The target is the bacterial putative sigma 54 modulation protein/ribosomal protein S30EA.

Target sequence: MIVQIRSKDITLRDEKKAHIEQGIEKFKKFSLDITRVNCMLSTEKGGVLVEFEIHVAHTAPIIISEHHQDLDAAIDIGVDRANKALRRLHDKGTDHKGSSIKELEPIDA

Starting minibinder sequence: SSVRYIRKGRTLIFYVNVEDLDGNSYDLRVEWDLKNGRVRVRVLNGRDKIEELRVRVRQESKGRVRLEVDIKDKDGEYMYTIFELDIPN

Co-folded model of the target and the binder:
């Protein structure tokens, strides 16, 4: 698995990197074949944007974007929404046929 | 972003690619001596754009290696990349 955390104009100290990584570690509990997790952080008007892009083998990526005034809150809410999307993906994978990489349900935006 | 490795005696050599959001590419050669734990890093591509670079390698468990790469570029973009690799003994 490859994890990448990118930021623009936000300095990530070791404790913040650990916070994000601990959130991403929770994604592993759904027994999905997660191949890559990208996390992007940037400053936006009125706060910060945190975006998770989660690649699961044989599916289109799950993309979660969270805008918040507080960075820790954006991370926590984003992780919670990602966990819900991964749970839905896990629950759907029991009998899905004729998959198309381009066609997935919209995730919370 | 990607990683591949070769084994050369008691040394693991990682060829690491890190990409930013604009499509810029940073290529590294990371040499890890398994006997003494020494790490040597060479930048193969993107050196002129790098402001700060940090590379860490450790064995997480038997047959599993963690490679961490921090890059801060001169435009203020920061990239922290973790590669988790299964490397047979």
């Amino acid at each position: 698995m490859i994890v990448q955390i990118r930021s623009k104009d936000i300095t990530l100290r070791d404790e913040k990197k650990a916070h994000i990584e601990q959130g991403i570690e929770k994604f592993k509990k759904f027994s999905l074949d997660i191949t890559r997790v990208n996390c992007m952080l940037s400053t936006e008007k009125g706060g910060v944007l945190v975006e998770f892009e989660i690649h699961v083998a044989h599916t289109a990526p799950i993309i979660i974007s969270e805008h918040h005034q507080d960075l820790d809150a954006a991370i926590d809410i984003g992780v919670d929404r990602a966990n819900k999307a991964l749970r839905r993906l896990h629950d759907k994978g029991t009998d899905h046929k004729g998959s198309s990489i381009k066609e997935l349900e919209p995730i919370d935006a | 972003s990607s990683v591949r490795y070769i084994r050369k005696g008691r040394t693991l050599i990682f060829y690491v690619n890190v990409e930013d959001l604009d499509g810029n590419s940073y290529d590294l050669r990371v040499e890890w001596d398994l006997k003494n734990g020494r790490v040597r890093v060479r930048v193969l591509n993107g050196r002129d754009k790098i402001e700060e670079l940090r590379v860490r390698v450790r064995q997480e468990s038997k047959g599993r290696v963690r490679l961490e790469v921090d890059i801060k570029d001169k435009d203020g973009e920061y990239m922290y990349t973790i590669f988790e690799l299964d490397i047979p003994n």

All structures and binding outcomes here are computed predictions, with no experimental measurements behind them.

How does R66P+E77G in the binder alter its interaction with the target?

Result: The predicted interaction is essentially unaltered. Pro66 gives up a salt bridge to target Glu21, which appears dispensable, and position 77 only grazes target Ser7 before and after. The starting design remains the reference, the best design so far, on which each variant is built.

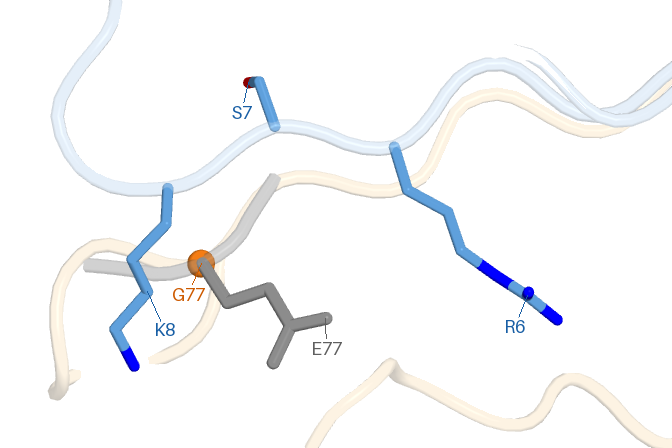
E77G near target Arg6, Ser7 and Lys8, with the old side chain gray, the new one orange and target residues blue. Throughout, dashed lines are the polar contacts of just the one model drawn; the description keeps to bonds found in a majority of the models.

Does E77D affect how the binder binds the target?

Result: It doesn't appear to in the prediction. The shorter Asp77 forms a salt bridge with target Lys8, and binder Gly76 gains a backbone hydrogen bond with target Asp9. These additions bring no clear benefit, so the reference stands.

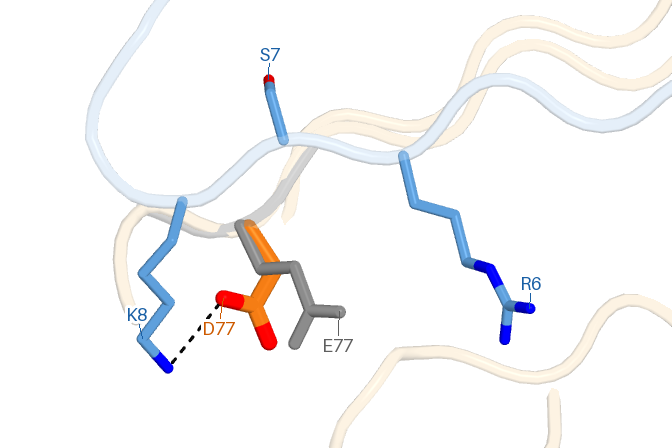
E77D beside target Arg6, Ser7 and Lys8.

Does S1D+I82R improve binding to the target?

Result: No, predicted binding is worse. Asp1 forms salt bridges with target Arg6 and Arg36, and Arg82 with target Glu21 and Glu25. However, Arg82 sits near the like charge of target Lys28, and binder Tyr78 loses hold of target Lys17. Either substitution could be responsible, and neither is kept.

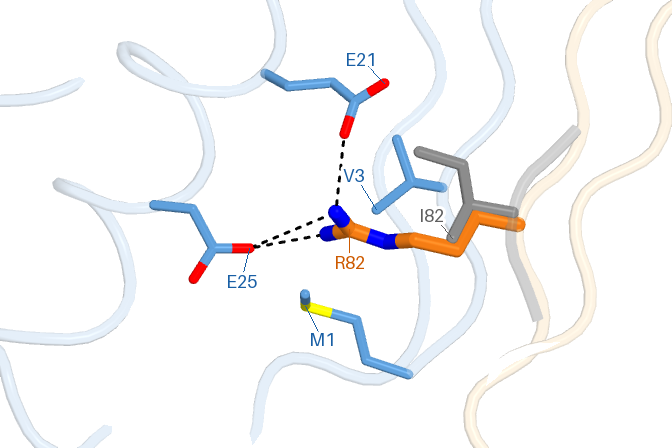
I82R with target Met1, Val3, Glu21 and Glu25.

Would the S1W+L21E variant be preferred over the reference?

Result: No, the reference is predicted to bind better. Trp1 adds packing but loses serine's backbone hydrogen bond to target Arg36. Glu21 lacks leucine's contact with target Met40, and binder Glu84 loses its backbone pairing with target Met1. These losses may outweigh the new packing.

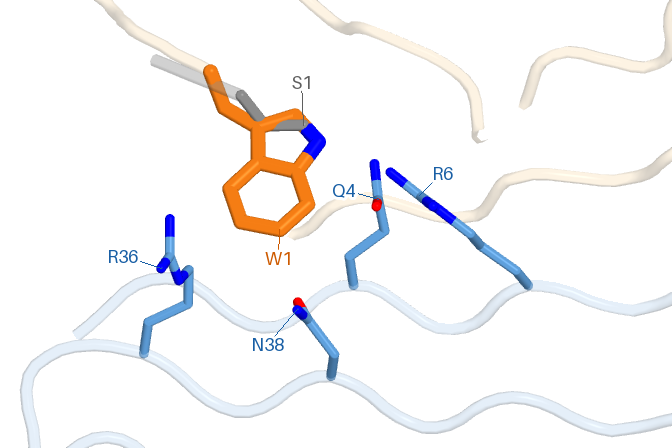
S1W among target Gln4, Arg6, Arg36 and Asn38.

Does Y78L+I82R make the binder stickier to the target?

Result: No, it is modelled as about equally sticky, and the reference stays. Leu78 keeps contact with target Leu12 but trades target Lys17 for Thr11. Arg82 again bridges to target Glu21 and Glu25, while binder Ser1 and Glu19 lose hydrogen bonds. Gains and losses may cancel.

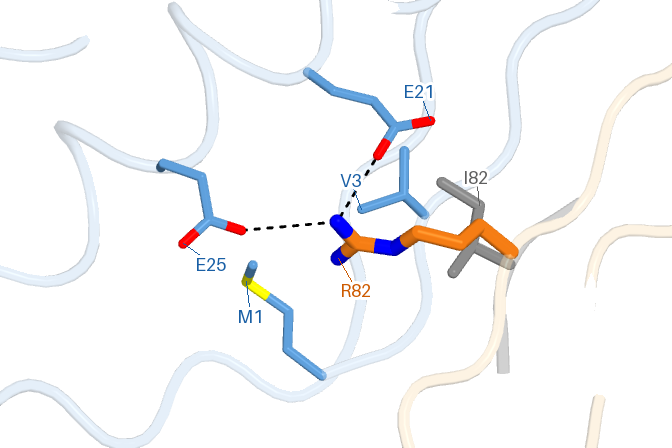
I82R facing target Met1, Val3, Glu21 and Glu25.

Does Y78W+T81V confer improved recognition of the target?

Result: No, predicted recognition worsens, and the pair is dropped. Tyr78 pairs with the backbone of target Ser7 and rests against target Leu12 and Lys17, whereas the bulkier tryptophan scarcely reaches the target. Val81 lacks the hydroxyl for threonine's hydrogen bond to target Gln4. Both changes plausibly contribute.

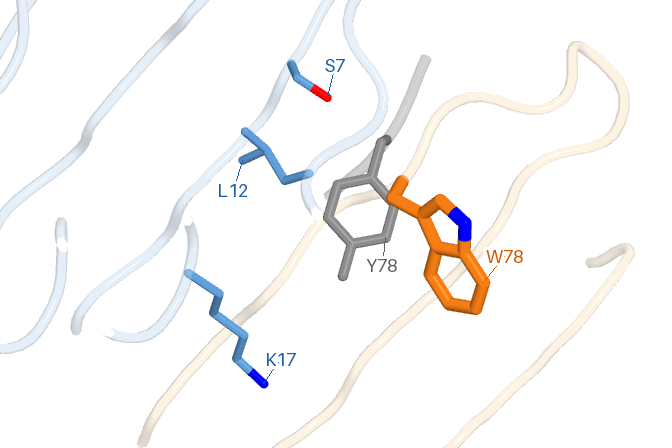
Y78W with target Ser7, Leu12 and Lys17.

How does the Y78N substitution alter the interaction?

Result: The predicted interaction is enhanced, and this variant becomes the reference. Asn78 lets go of target Lys17, keeps the contacts with target Ser7 and Leu12, and adds a hydrogen bond to the Leu12 backbone. A compact polar side chain seems to suit this target loop better than tyrosine's large ring.

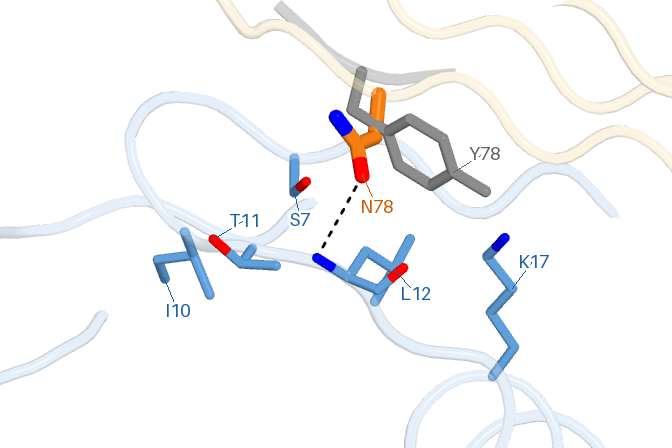
Y78N beside target Ser7, Ile10, Thr11, Leu12 and Lys17.

Does E19V+N78H affect how the binder binds?

Result: Not appreciably in the model, so the reference stays. His78 loses the hydrogen bond to target Leu12 but still lies against it. Val19 keeps a backbone hydrogen bond to target Arg6 and loses the one to target Gln4. The Leu12 bond alone therefore may not explain asparagine's advantage.

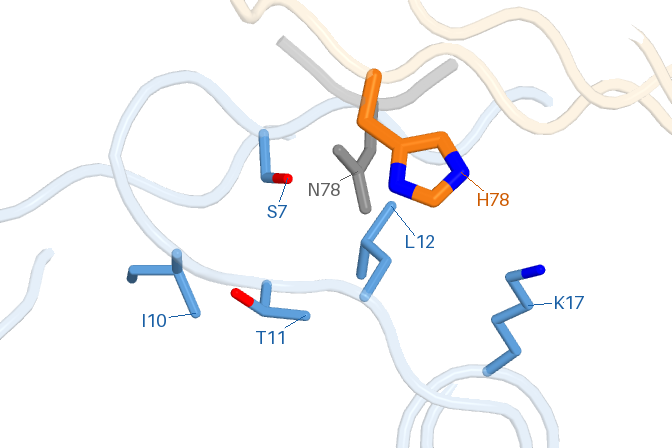
N78H near target Ser7, Thr11 and Leu12.

Does L21W+F83L improve binding?

Result: No, it makes computed binding worse and is set aside. Trp21 retains contact with target Arg6 and Met40 and also reaches Asn38, but nearby binder Glu19 loses its bond to that arginine. Leu83 gives up phenylalanine's packing against target Ile2. The cost could arise at either site.

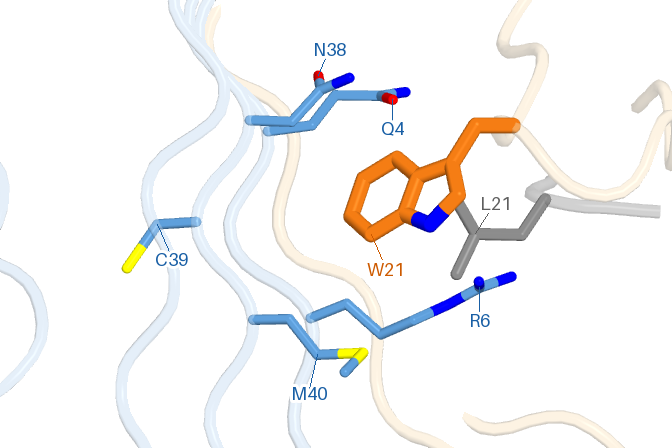
L21W with target Arg6, Asn38 and Met40, the old binder laid onto the new pose.

Would the N78Q+M79N variant be preferred over the reference?

Result: Yes, it is predicted to bind better and becomes the reference. Gln78 preserves asparagine's contacts with a longer side chain. Asn79 exchanges methionine's packing against target Arg6 for a hydrogen bond to target Gln4, and binder Leu21 and Glu77 both gain contact with target Lys8. The credit belongs to the pair.

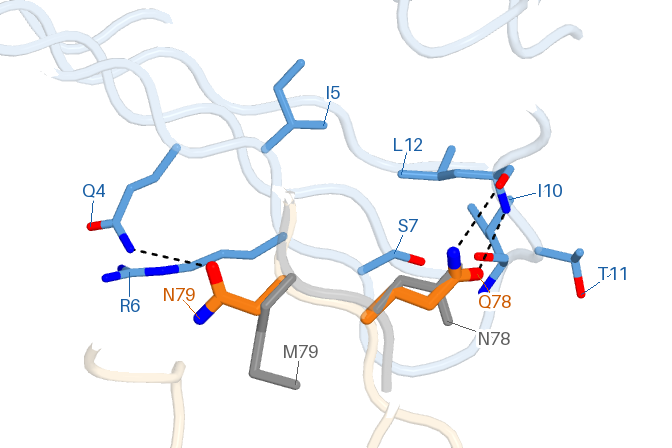
N78Q+M79N along target Gln4, Arg6, Ser7 and Leu12.

Does F83H+E84Y make the binder stickier?

Result: No, it is expected to be less sticky and is not kept. His83 still meets target Ile2, though with a more polar ring. Tyr84 keeps the backbone pairing with target Met1 and bonds to target Glu21, but forfeits the salt bridge to target Lys28. Poorer hydrophobic contact or the lost charge pair may be responsible.

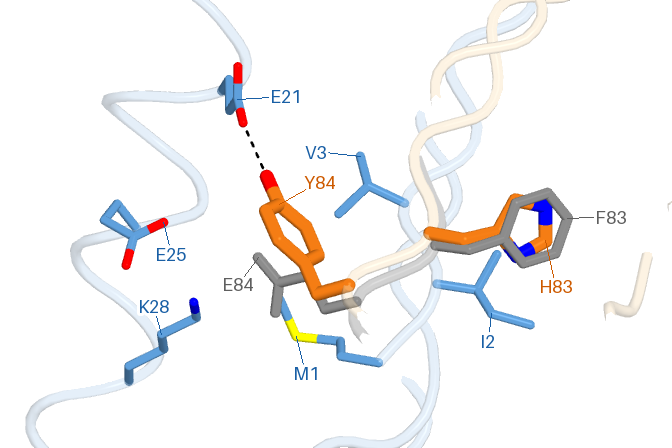
F83H+E84Y with target Met1, Ile2, Glu21 and Lys28.

Does E84P confer improved recognition?

Result: No, modelled recognition worsens, so Glu84 stays. Proline touches target Met1 but has no amide hydrogen to donate, and the backbone bond to that residue disappears. The salt bridge to target Lys28 goes too. Together, these losses probably loosen this end of the binder strand.

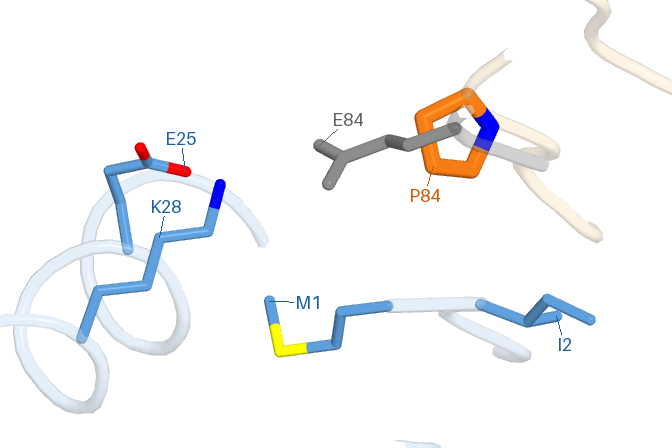
E84P near target Met1, Ile2, Glu25 and Lys28.

How does R54Y+F83I alter the interaction?

Result: The predicted interaction is diminished, and the reference holds. Arg54 forms a salt bridge with target Asp14, despite the nearby positive charge of target Lys17, while Tyr54 makes no lasting contact. Ile83 still meets target Ile2. The lost bridge is a plausible cause, but it is not tested alone.

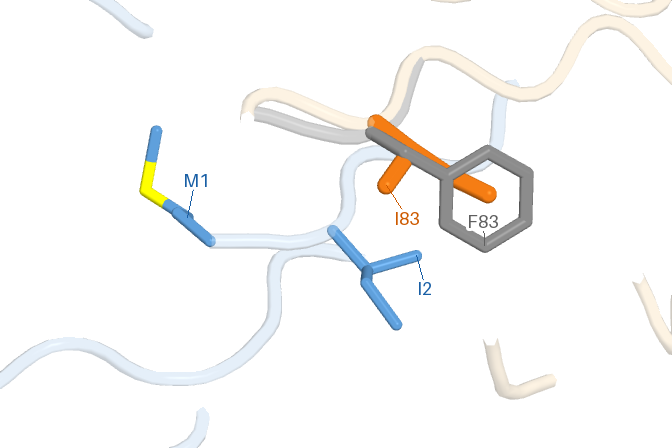
F83I beside target Met1 and Ile2.

Does S1W+T81L affect how the binder binds?

Result: It seems to: predicted binding weakens greatly, and the variant is discarded. Ser1 and Thr81 both hydrogen-bond to target Gln4, whereas their replacements offer only packing. As in the earlier Trp1 variant, binder Glu84 also loses its backbone bond to target Met1. Small polar side chains appear better suited around target Gln4.

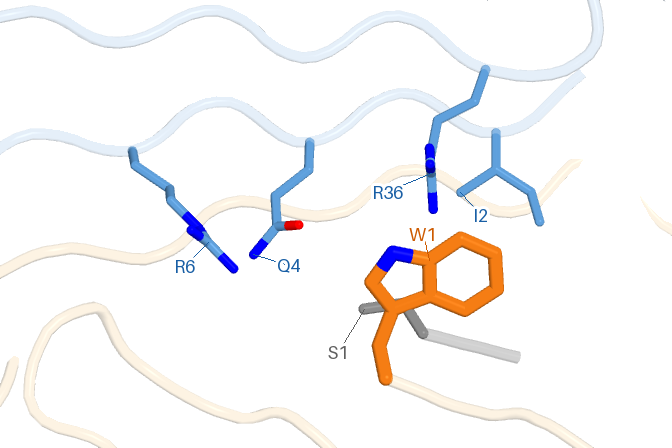
S1W with target Ile2, Gln4, Arg6 and Arg36.

Does E19L+L21V improve binding?

Result: No, predicted binding is worse, and neither substitution is retained. Leu21 spans target Arg6, Lys8 and Met40, but the shorter valine reaches only the arginine. Leu19 loses the backbone hydrogen bond to that same residue. Reduced coverage of this patch may explain the decline.

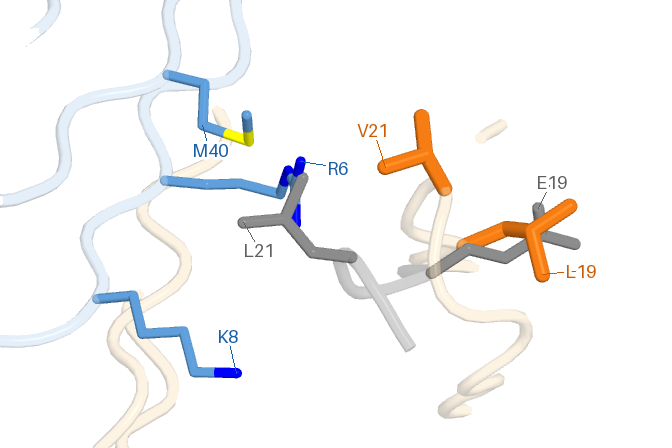
E19L+L21V near target Arg6, Lys8 and Met40.

Would the E84K variant be preferred over the reference?

Result: No, the reference binds better in the prediction. Lys84 gains salt bridges to target Glu21 and Glu25, but now faces target Lys28 with a like charge and loses the backbone bond to target Met1. Binder Ser1 and Glu19 also lose backbone bonds. The new charge pairs apparently cannot compensate.

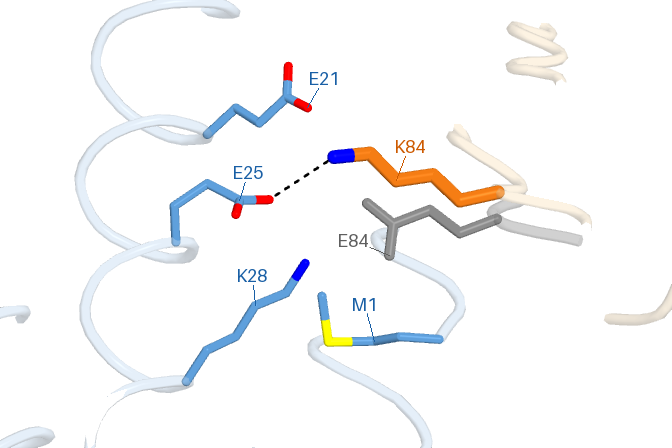
E84K among target Met1, Glu21, Glu25 and Lys28.

Does D73F+Y80L make the binder stickier?

Result: Yes, it is predicted to be stickier and becomes the reference. Leu80, like tyrosine, pairs with the backbone of target Ile5 and lies against target Ile5 and Lys17. Position 73 has no stable target contact either way. Binder Asn79 shifts from target Gln4 to Arg6. These contacts do not explain the gain or show which substitution supplies it.

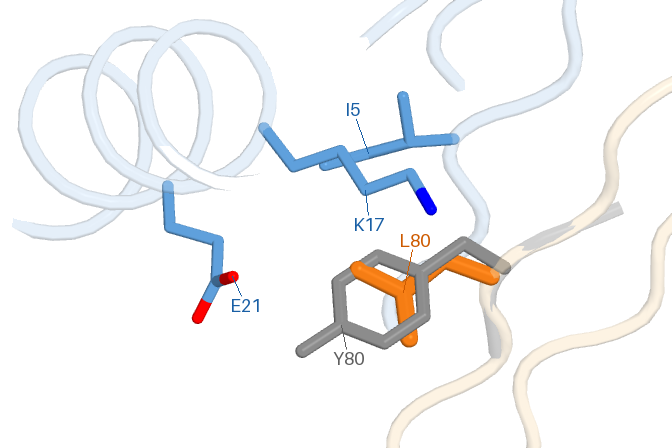
Y80L with target Ile5, Lys17 and Glu21.

Does V18K+R54M confer improved recognition?

Result: No, predicted recognition worsens sharply, and the reference is unchanged. Where Val18 only brushes target Gln4, Lys18 brings a positive charge near target Arg6, and neighboring binder Glu19 loses its backbone bonds to the target. Met54 gives up the salt bridge to target Asp14. Added repulsion and lost attraction may compound each other.

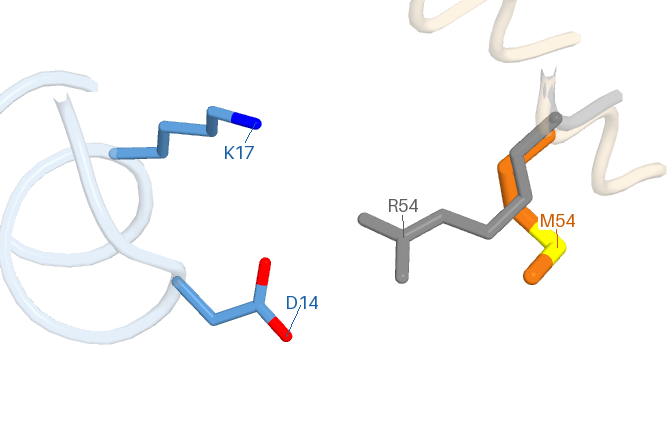
R54M near target Asp14 and Lys17.

The best design overall carries D73F+Y78Q+M79N+Y80L. It is predicted to bind far better than the starting design, and its interface is modelled with confidence.

Final sequence: SSVRYIRKGRTLIFYVNVEDLDGNSYDLRVEWDLKNGRVRVRVLNGRDKIEELRVRVRQESKGRVRLEVDIKFKDGEQNLTIFELDIPN

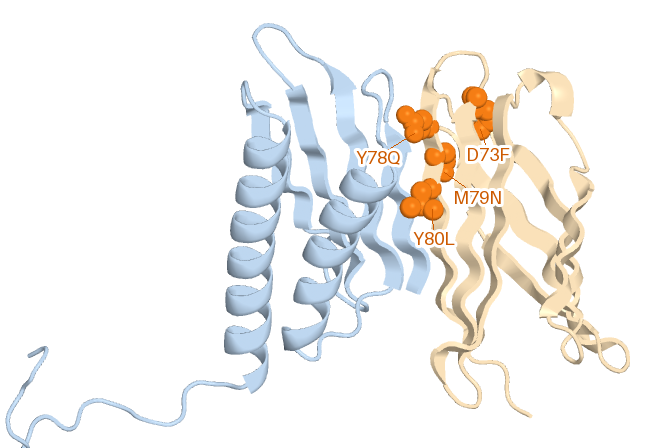
The whole final complex, with the target pale blue, the binder pale orange and side chains that differ from the start as orange spheres.

The predictions favor a binder strand that pairs with the target's first strand, through backbone bonds from binder positions 78, 80, 82 and 84 to target Ser7, Ile5, Val3 and Met1. Along it, they favor an amide side chain at 78 beside target Leu12 and glutamate at 84 opposite target Lys28.

Other preferences rest on paired substitutions and are less certain. The best model places hydrophobic Leu80, Ile82 and Phe83 against target Ile5, Val3 and Ile2, and small polar Ser1 and Thr81 at target Gln4. Binder Leu21 covers target Arg6 and Met40, and binder Arg54 pairs with target Asp14. Binder Asn79 and Phe73 accompany predicted gains, though their own contributions are unknown.

The predictions disfavor proline or lysine at binder position 84 and, more tentatively, tryptophan at 1, 21 or 78, hydrophobic replacements at 54 or 81, and positive charge near target Arg6. Extra salt bridges are not expected to help when backbone pairing is lost to make them.